Q: What surface of the target does the binder cover?

A: The target is a transcription factor zinc-finger domain-containing protein from an unclassified Bradyrhizobium, possibly just one domain of it. The binder, a nanobody, covers a short helical stretch and neighbouring strands and loops, where hydrophobic and charged side chains mix. Every structure and binding effect described here is computed, not measured.

Q: The target sequence is: MFAEMRGRRNMANLKPISCPLCGAEAQDITVATFDGRTICCGFCGDYDVSGTVFEAGLLDRLDRRRRLDALERAKGSAPSGKRPMITSHDL

The starting nanobody is: QVQLVESGGGLVQAGGSLRLSCTASGYIFGLLARAWYRQAPGKERELVAAIISKGSTLYADSVKGRFTISRDNTKNTVSLQMDSLKPEDTAVYYCNARLLRPGELLTENFWGQGTQVTVSS

Folding the sequences together gives this model.
Amino acid sequence: MFAEMRGRRNMANLKPISCPLCGAEAQDITVATFDGRTICCGFCGDYDVSGTVFEAGLLDRLDRRRRLDALERAKGSAPSGKRPMITSHDL
Amino acid sequence: QVQLVESGGGLVQAGGSLRLSCTASGYIFGLLARAWYRQAPGKERELVAAIISKGSTLYADSVKGRFTISRDNTKNTVSLQMDSLKPEDTAVYYCNARLLRPGELLTENFWGQGTQVTVSS
Repeated sequence: MFAEMRGRRNMANLKPISCPLCGAEAQDITVATFDGRTICCGFCGDYDVSGTVFEAGLLDRLDRRRRLDALERAKGSAPSGKRPMITSHDL
Repeated sequence: QVQLVESGGGLVQAGGSLRLSCTASGYIFGLLARAWYRQAPGKERELVAAIISKGSTLYADSVKGRFTISRDNTKNTVSLQMDSLKPEDTAVYYCNARLLRPGELLTENFWGQGTQVTVSS
């Protein structure tokens, strides 16, 4: 888990964003090679969103409860030591 | 600003075909997806088909196998080929462009004015 090391990389240039799930303050920590988004949220924790789910706006039409339910489903399928990833199967 | 112009709607008999086209103009930065939505009277607007930045496509279950979304990046045009049309496909069809604002993870949606598709039985 590289959360602390990633949090030190060029942090002076990062602006906070709104978490796409809950709206709390978060950061987009996506590495250039990842097809999707990696979000670090103080409330939700660290999670990934697949490129398809993010780019097509599939979370936008869900209310907050359904977005958080999707994260919980993704957590249930995440490999040990890996961030959960929300895909279309979790919606 | 991005402006989207649809064309190709009209009246068609059930079982027929139509091809919708949507041309984007203006500055397109941060493009995530191009899509078609539709709205029938008294119903909410629904996603019909989308094509994301890497070219992958999505379809509503009700149109799978009958509709095909495609794009031409040189003309900034996205098209929806609609085959085997049914009266249930009658709606106003809207094209959509979904963009990411730099540095904010805040998306913007741009919409065309809509084109009517009417499928008679």

How do they meet?

A: Residues are numbered sequentially along each chain, without an antibody numbering scheme. The binder's Leu32 in CDR1, Ile52 and Ser53 in CDR2, and Arg98 in CDR3 gather around the target's Glu55. Binder Leu58 lies against target Thr52 and Leu58, while binder Leu105 reaches target Ile17, Pro20, Arg37 and Phe54.

Q: The first candidate has threonine in place of the binder's Leu58 and tyrosine in place of its Leu100. What happens?

A: It is predicted to bind far worse. Threonine offers less hydrophobic surface to target Thr52 and Leu58, and tyrosine adds bulk where Leu100, in CDR3, only grazes target Arg37 and Phe54. No reliable pose emerges, and either mutation could be responsible. The starting nanobody remains the best design so far.

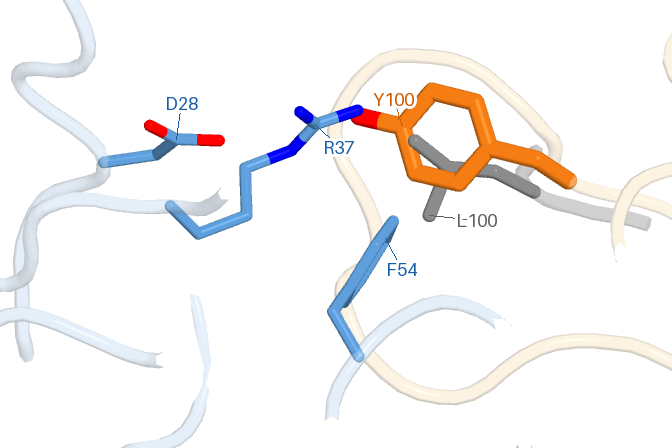
Tyrosine in place of Leu100 near target Asp28, Arg37 and Phe54, with the old side chain gray, the new one orange and target residues blue. Throughout, dashed lines are the polar contacts of just the one model drawn; the description keeps to bonds found in a majority of the models.

Q: What about methionine in place of the binder's Leu58?

A: Predicted affinity decreases sharply, and the mutation is dropped. Methionine is hydrophobic too, but its flexible chain may fit less snugly against target Thr52 and Leu58. That is an inference, since the complex cannot be modelled with confidence.

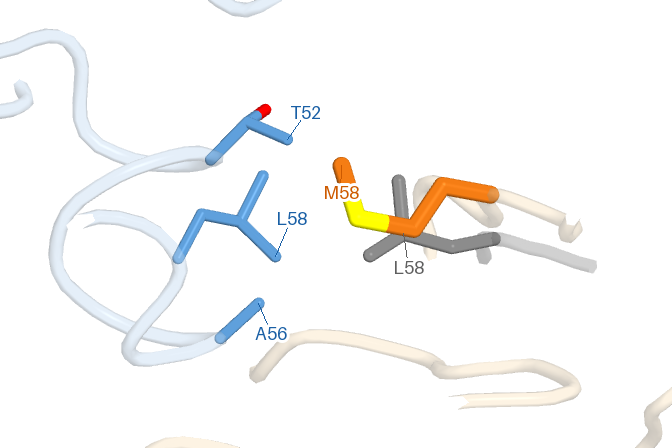
Methionine in place of Leu58, with target Thr52, Ala56 and Leu58.

Q: And serine in place of both Arg98 and Thr107 in CDR3?

A: The modelled interaction gets much weaker, so neither is kept. Arg98 forms a salt bridge with target Asp60, hydrogen-bonds to the backbone of Phe54 and Glu55, and rests against Gly57. Serine lacks its charge and reach. Thr107 only brushes target Phe54 and Asp60, making arginine the likelier loss, though the candidate's pose is uncertain.

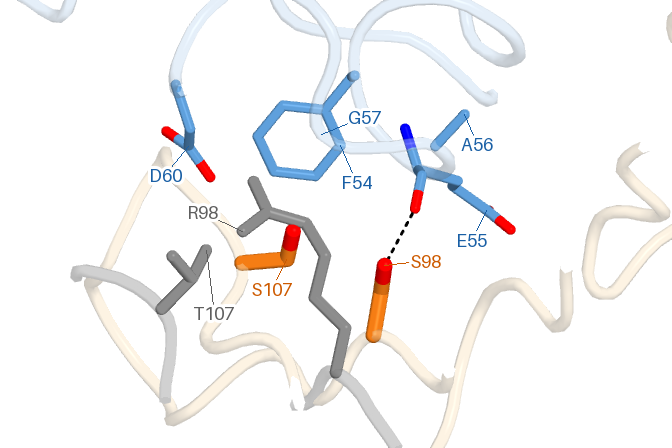
Serines in place of Arg98 and Thr107, with target Phe54, Glu55 and Asp60.

Q: How does serine in place of the binder's Leu32 fare?

A: It is predicted to be harmful and is set aside. Leucine lies against target Phe54 and Glu55, a surface that a small polar side chain probably covers poorly. There is no dependable pose to confirm this.

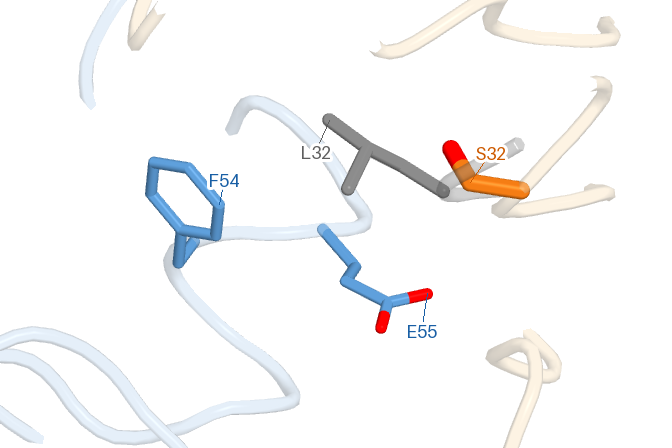
Serine in place of Leu32, beside target Phe54 and Glu55.

Q: What does serine in place of the binder's Arg98 do alone?

A: This candidate is predicted to bind far worse and is discarded. It yields no trustworthy pose, but it shows that this mutation suffices for a large predicted loss. Arginine's pairing with target Asp60 and its backbone hydrogen bonds appear to anchor the loop.

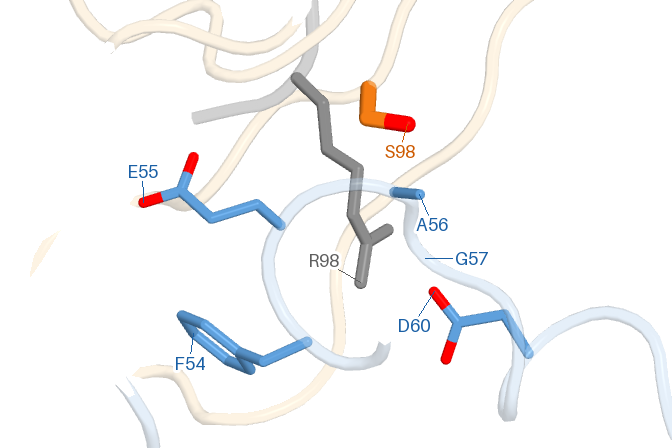
Serine in place of Arg98, with target Phe54, Glu55, Gly57 and Asp60.

Q: Next come tryptophan in place of Arg98 and tyrosine in place of Leu105, both in CDR3.

A: Predicted affinity falls steeply, and both are dropped. Tryptophan is large but cannot form the salt bridge to target Asp60. Tyrosine might also crowd the space leucine occupies among target Ile17, Pro20, Arg37 and Phe54. The pose is unresolved, and their effects cannot be separated.

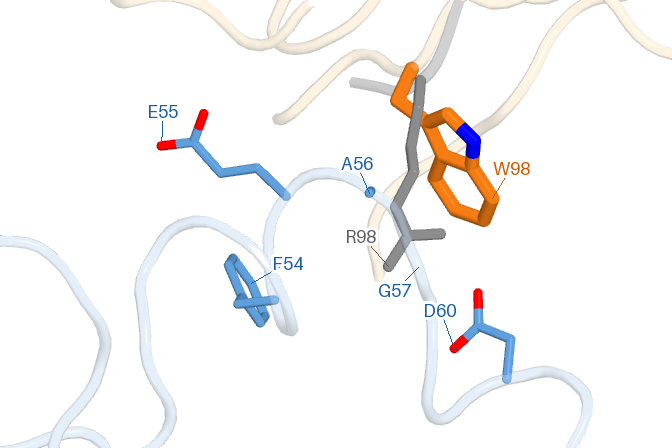
Tryptophan in place of Arg98, laid onto the earlier design's pose, with target Phe54, Glu55 and Asp60.

Q: What about tryptophan in place of the binder's Leu58, with isoleucine in place of its Arg98?

A: The pair is predicted to be very harmful and is not kept. Isoleucine cannot reproduce arginine's polar bonds to target Asp60 and the helix backbone. That could account for the result, so with no credible pose, little can be said about tryptophan beside target Thr52 and Leu58.

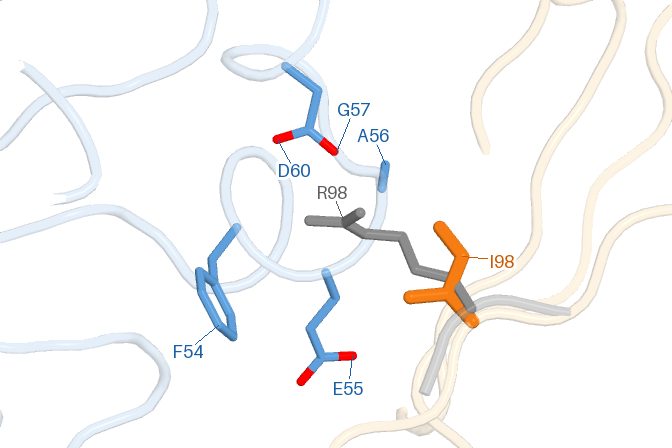
Isoleucine in place of Arg98, laid onto the earlier design's pose, with target Phe54, Glu55 and Asp60.

Q: And asparagine in place of the binder's Ile52?

A: Predicted affinity stays about the same. Isoleucine touches target Thr52, Glu55 and Ala56, whereas asparagine hydrogen-bonds to Asp35 and Thr52 and sits against Gly51, Thr52 and Glu55. The pose shifts: binder Ala33 gains a backbone hydrogen bond to Glu55 and packing with it and Ala56, but binder Leu32, Arg98 and Leu105 lose their contacts with Phe54. Gains and losses seem to cancel, and the starting design stays.

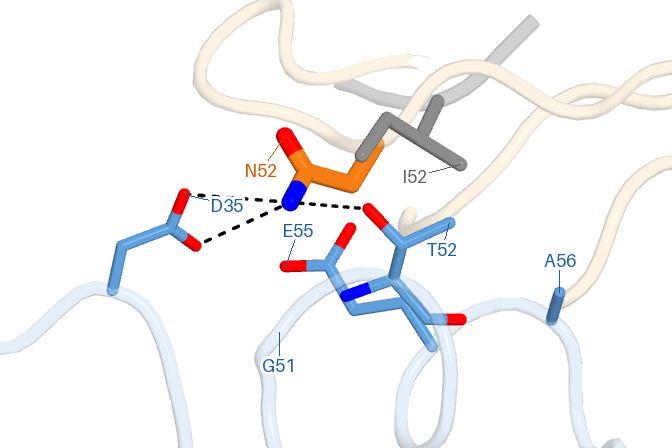
Asparagine in place of Ile52, with target Asp35, Gly51, Thr52 and Glu55.

Q: What follows from valine in place of the binder's Ala33 and glycine in place of its Ser53?

A: The modelled interaction gets far weaker, so neither goes forward. Ser53 hydrogen-bonds to target Glu55 through both backbone and side chain, and glycine removes the hydroxyl and loosens the loop. Valine may crowd Glu55 and Ala56, which alanine just touches. Without a settled pose, both explanations remain possible.

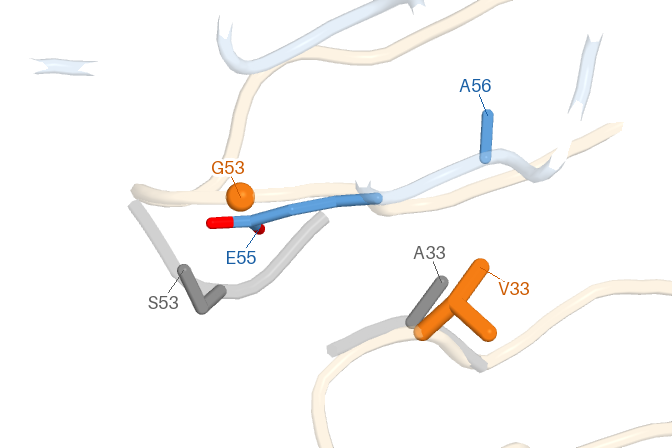
Glycine in place of Ser53 and valine in place of Ala33, laid onto the earlier design's pose, with target Glu55 and Ala56.

Q: What about threonine in place of the binder's Ile52 and isoleucine in place of its Leu105?

A: This candidate is predicted to bind better and becomes the best design so far. The smaller threonine fits against target Gly51, Thr52 and Glu55. Ile105 gives up leucine's contacts with target Pro20, Arg37 and Phe54, lies along Pro16 and Ile17, and forms a backbone-to-backbone hydrogen bond with Ser18, as neighbouring strands do. Binder Ala33 again engages Glu55 and Ala56, while Leu32 and Arg98 let go of Phe54. Neither mutation can be credited alone.

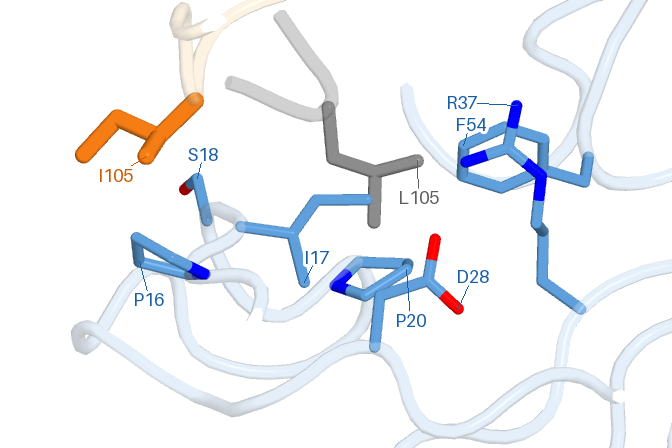
Isoleucine in place of Leu105, with target Pro16, Ile17, Ser18 and Phe54.

Q: On that design, what do isoleucine in place of Leu32 and valine in place of Arg98 do?

A: Predicted affinity decreases, and both are dropped. Ile32 still meets target Glu55, but Val98 hardly reaches it, losing arginine's backbone hydrogen bond, packing on Ala56 and Gly57, and salt bridge to Asp60. Binder Ile105 also loses its bond to Ser18. A new contact between binder Leu58 and target Ser88 apparently does not compensate.

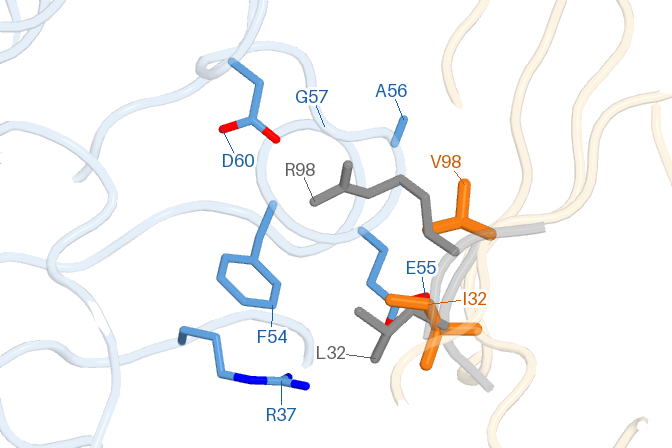
Valine in place of Arg98 and isoleucine in place of Leu32, with target Phe54, Glu55 and Asp60.

Q: And valine in place of Thr57 in CDR2?

A: It is predicted to be harmless, but brings no clear gain and is not adopted. These similarly shaped side chains both just skim target Thr52, so the hydroxyl seems to matter little.

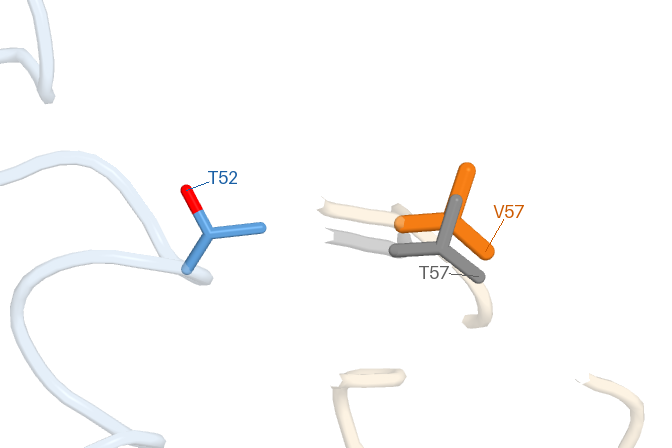
Valine in place of Thr57, near target Thr52.

Q: How about leucine in place of the binder's Arg98 and alanine in place of its Leu100?

A: The candidate is predicted to bind much worse and is discarded. Leucine cannot supply arginine's charge or hydrogen bonding, and alanine probably loses Leu100's faint contact with target Ile17, Arg37 and Phe54. No convincing pose forms, though the result fits the other arginine replacements.

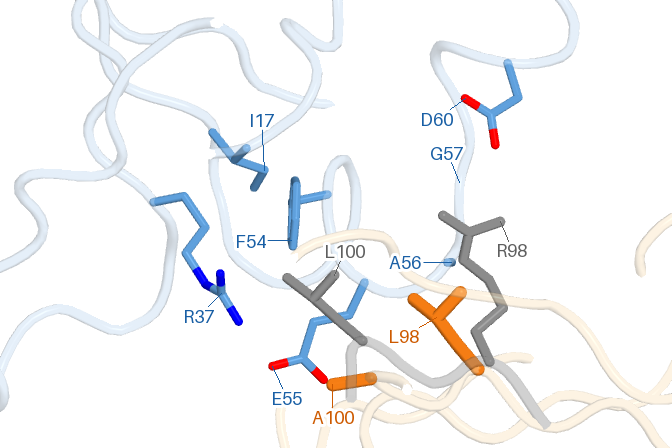
Leucine in place of Arg98 and alanine in place of Leu100, laid onto the earlier design's pose, with target Ile17, Phe54, Glu55 and Asp60.

Q: Then there are leucine in place of Pro102 and glycine in place of Ile105, both in CDR3.

A: The modelled interaction is essentially unchanged, and the best design so far stands. Neither residue at position 102 makes lasting contact. Gly105 only grazes target Pro16, Ile17 and Ser18, without isoleucine's packing or backbone bond. The contacts do not explain why this costs so little.

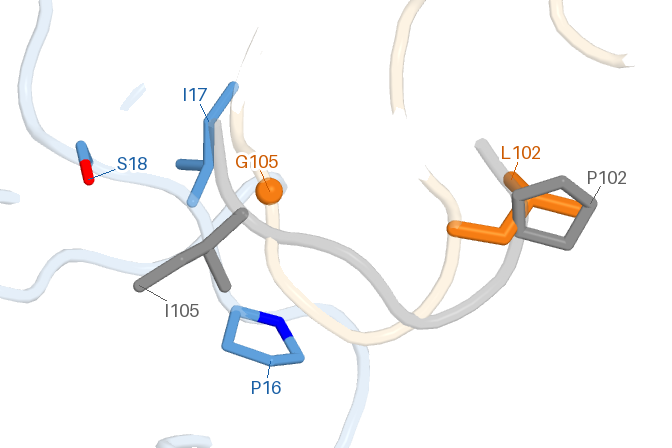
Glycine in place of Ile105 and leucine in place of Pro102, with target Pro16, Ile17 and Ser18.

Q: What does tryptophan in place of the binder's Leu58 do alone?

A: Predicted affinity increases greatly, making this the best design so far. Tryptophan meets the same target residues, Thr52 and Leu58, but its broad, rigid ring plausibly covers them more fully than leucine, methionine or threonine can. Its earlier showing may reflect the accompanying loss of Arg98, although the rest of the binder also differs now.

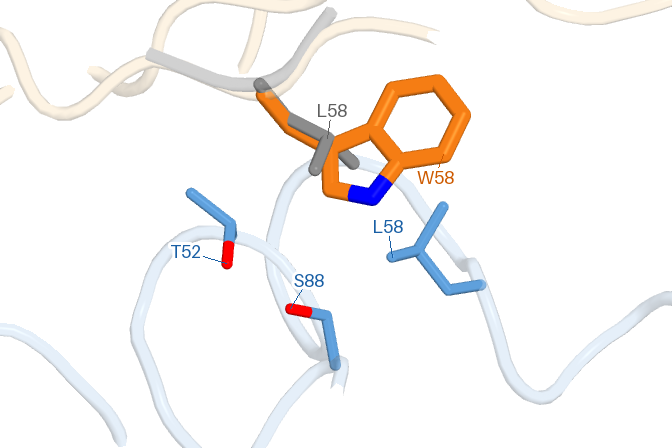
Tryptophan in place of Leu58, with target Thr52, Leu58 and Ser88.

Q: What about serine in place of the binder's Arg98 and glutamate in place of its Thr107?

A: The modelled interaction gets much weaker, with no reliable pose, and both are dropped. Thr107 has no stable contact to lose, but the pair removes the partner of target Asp60 and adds negative charge opposite an acidic patch. Trp58 does not appear to make up for that.

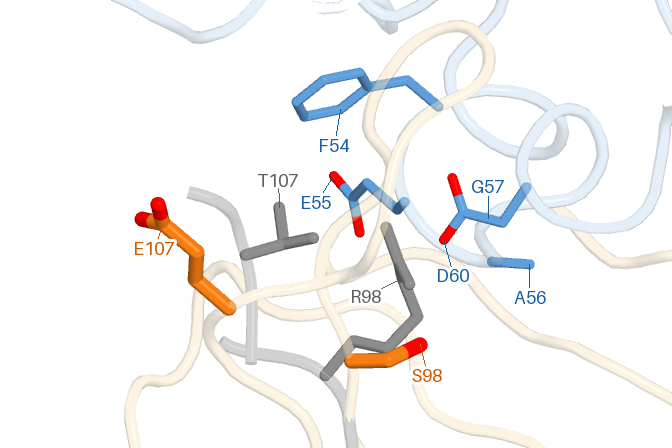
Serine in place of Arg98 and glutamate in place of Thr107, laid onto the earlier design's pose, with target Glu55, Gly57 and Asp60.

Q: And valine in place of Thr57, with aspartate in place of Asn109 in CDR3?

A: Predicted binding is about the same, so neither is kept. Val57 again just skims target Thr52, and position 109 has no persistent contact either way. Binder Leu106 settles against target Ser18 without evident benefit.

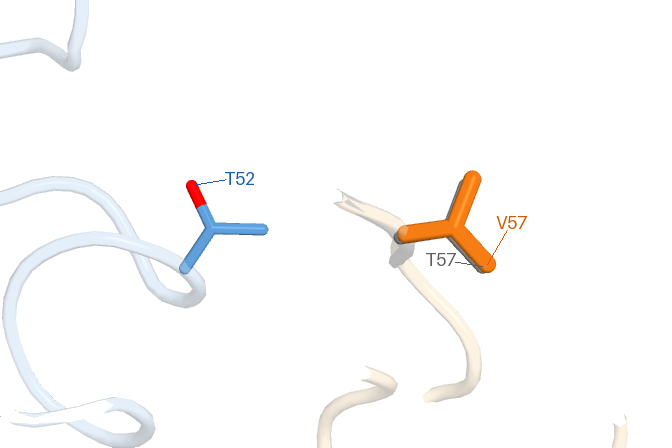
Valine in place of Thr57, beside target Thr52.

Q: What comes of arginine in place of both Glu104 and Leu106 in CDR3?

A: The pair is predicted to be helpful and joins the best design so far. Position 104 still only brushes target Pro16, while Arg106 lightly touches Gly23 as well as Ser18. Such faint contacts do not explain the gain. A more positive loop may suit the target's acidic residues, but no new salt bridge appears, and neither mutation is tested alone.

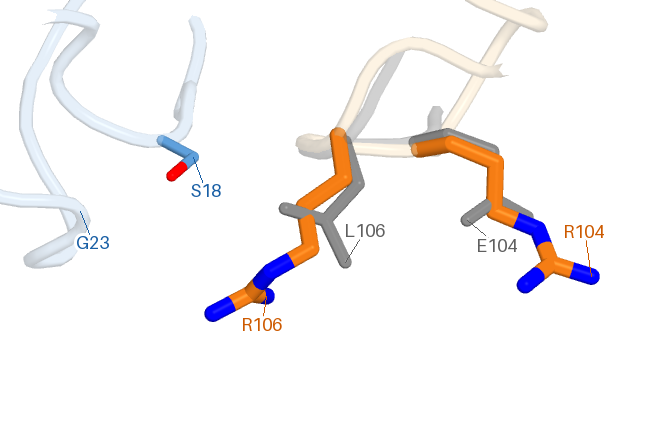
Arginines in place of Leu106 and Glu104, with target Ser18 and Gly23.

Q: And tyrosine in place of the binder's Leu32?

A: It is predicted to bind far worse and is not kept. Tyrosine reaches target Phe54 as well as Glu55, and binder Trp58 picks up target Arg61. However, binder Ala33 loses its hydrogen bond to Glu55 and contact with Ala56, and binder Thr52 leaves Gly51. The larger ring seems to pry its neighbours off the helix.

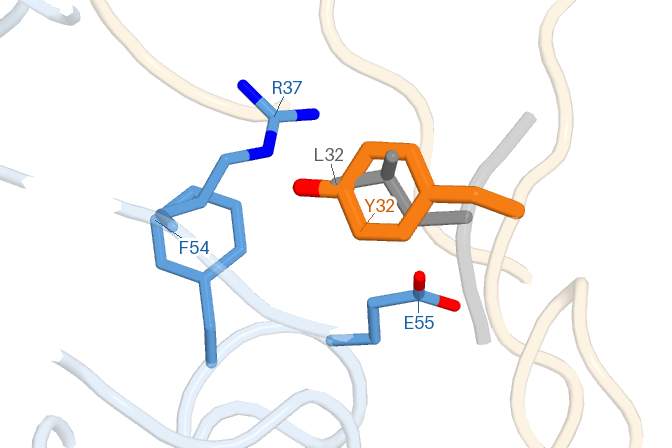
Tyrosine in place of Leu32, with target Arg37, Phe54 and Glu55.

Q: Which design is best overall?

A: The one carrying Thr52, Trp58, Arg104, Ile105 and Arg106. It is predicted to bind far better than the start, with a confidently modelled interface. Its sequence is: QVQLVESGGGLVQAGGSLRLSCTASGYIFGLLARAWYRQAPGKERELVAAITSKGSTWYADSVKGRFTISRDNTKNTVSLQMDSLKPEDTAVYYCNARLLRPGRIRTENFWGQGTQVTVSS

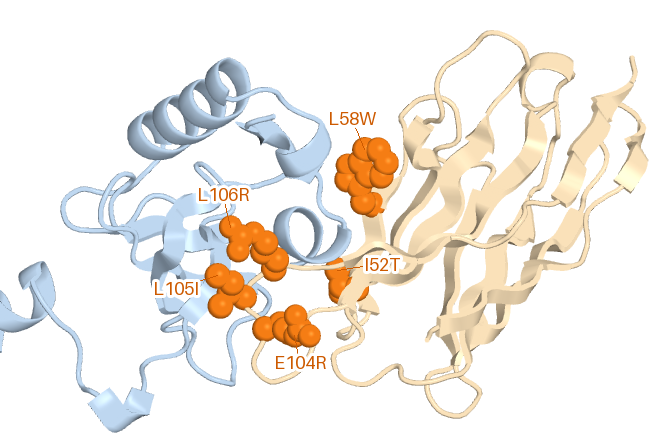
The final complex, with the target pale blue, the binder pale orange and side chains that differ from the start as orange spheres.

Q: What does this target want from a binder?

A: The predictions favor arginine at binder position 98, pairing with target Asp60 and bonding to the helix backbone, and tryptophan at 58, covering target Thr52 and Leu58. Around target Glu55, they favor a medium-sized hydrophobic leucine at 32, a small alanine at 33 and a hydrogen-bonding serine at 53, though the last two are only changed together. Binder Lys54 and Ser56 add hydrogen bonds to the target loop from Ala32 to Asp35, and framework Leu47 rests on target Arg61.

Threonine at binder position 52 with isoleucine at 105 is favored as a pair, as are arginines at 104 and 106. Positions 57, 102 and 109 appear tolerant of the mutations tried. The predictions argue against replacing Arg98, putting serine or tyrosine at 32, or putting methionine at 58, and against extra bulk that gains contacts while disturbing the bonds around target Glu55.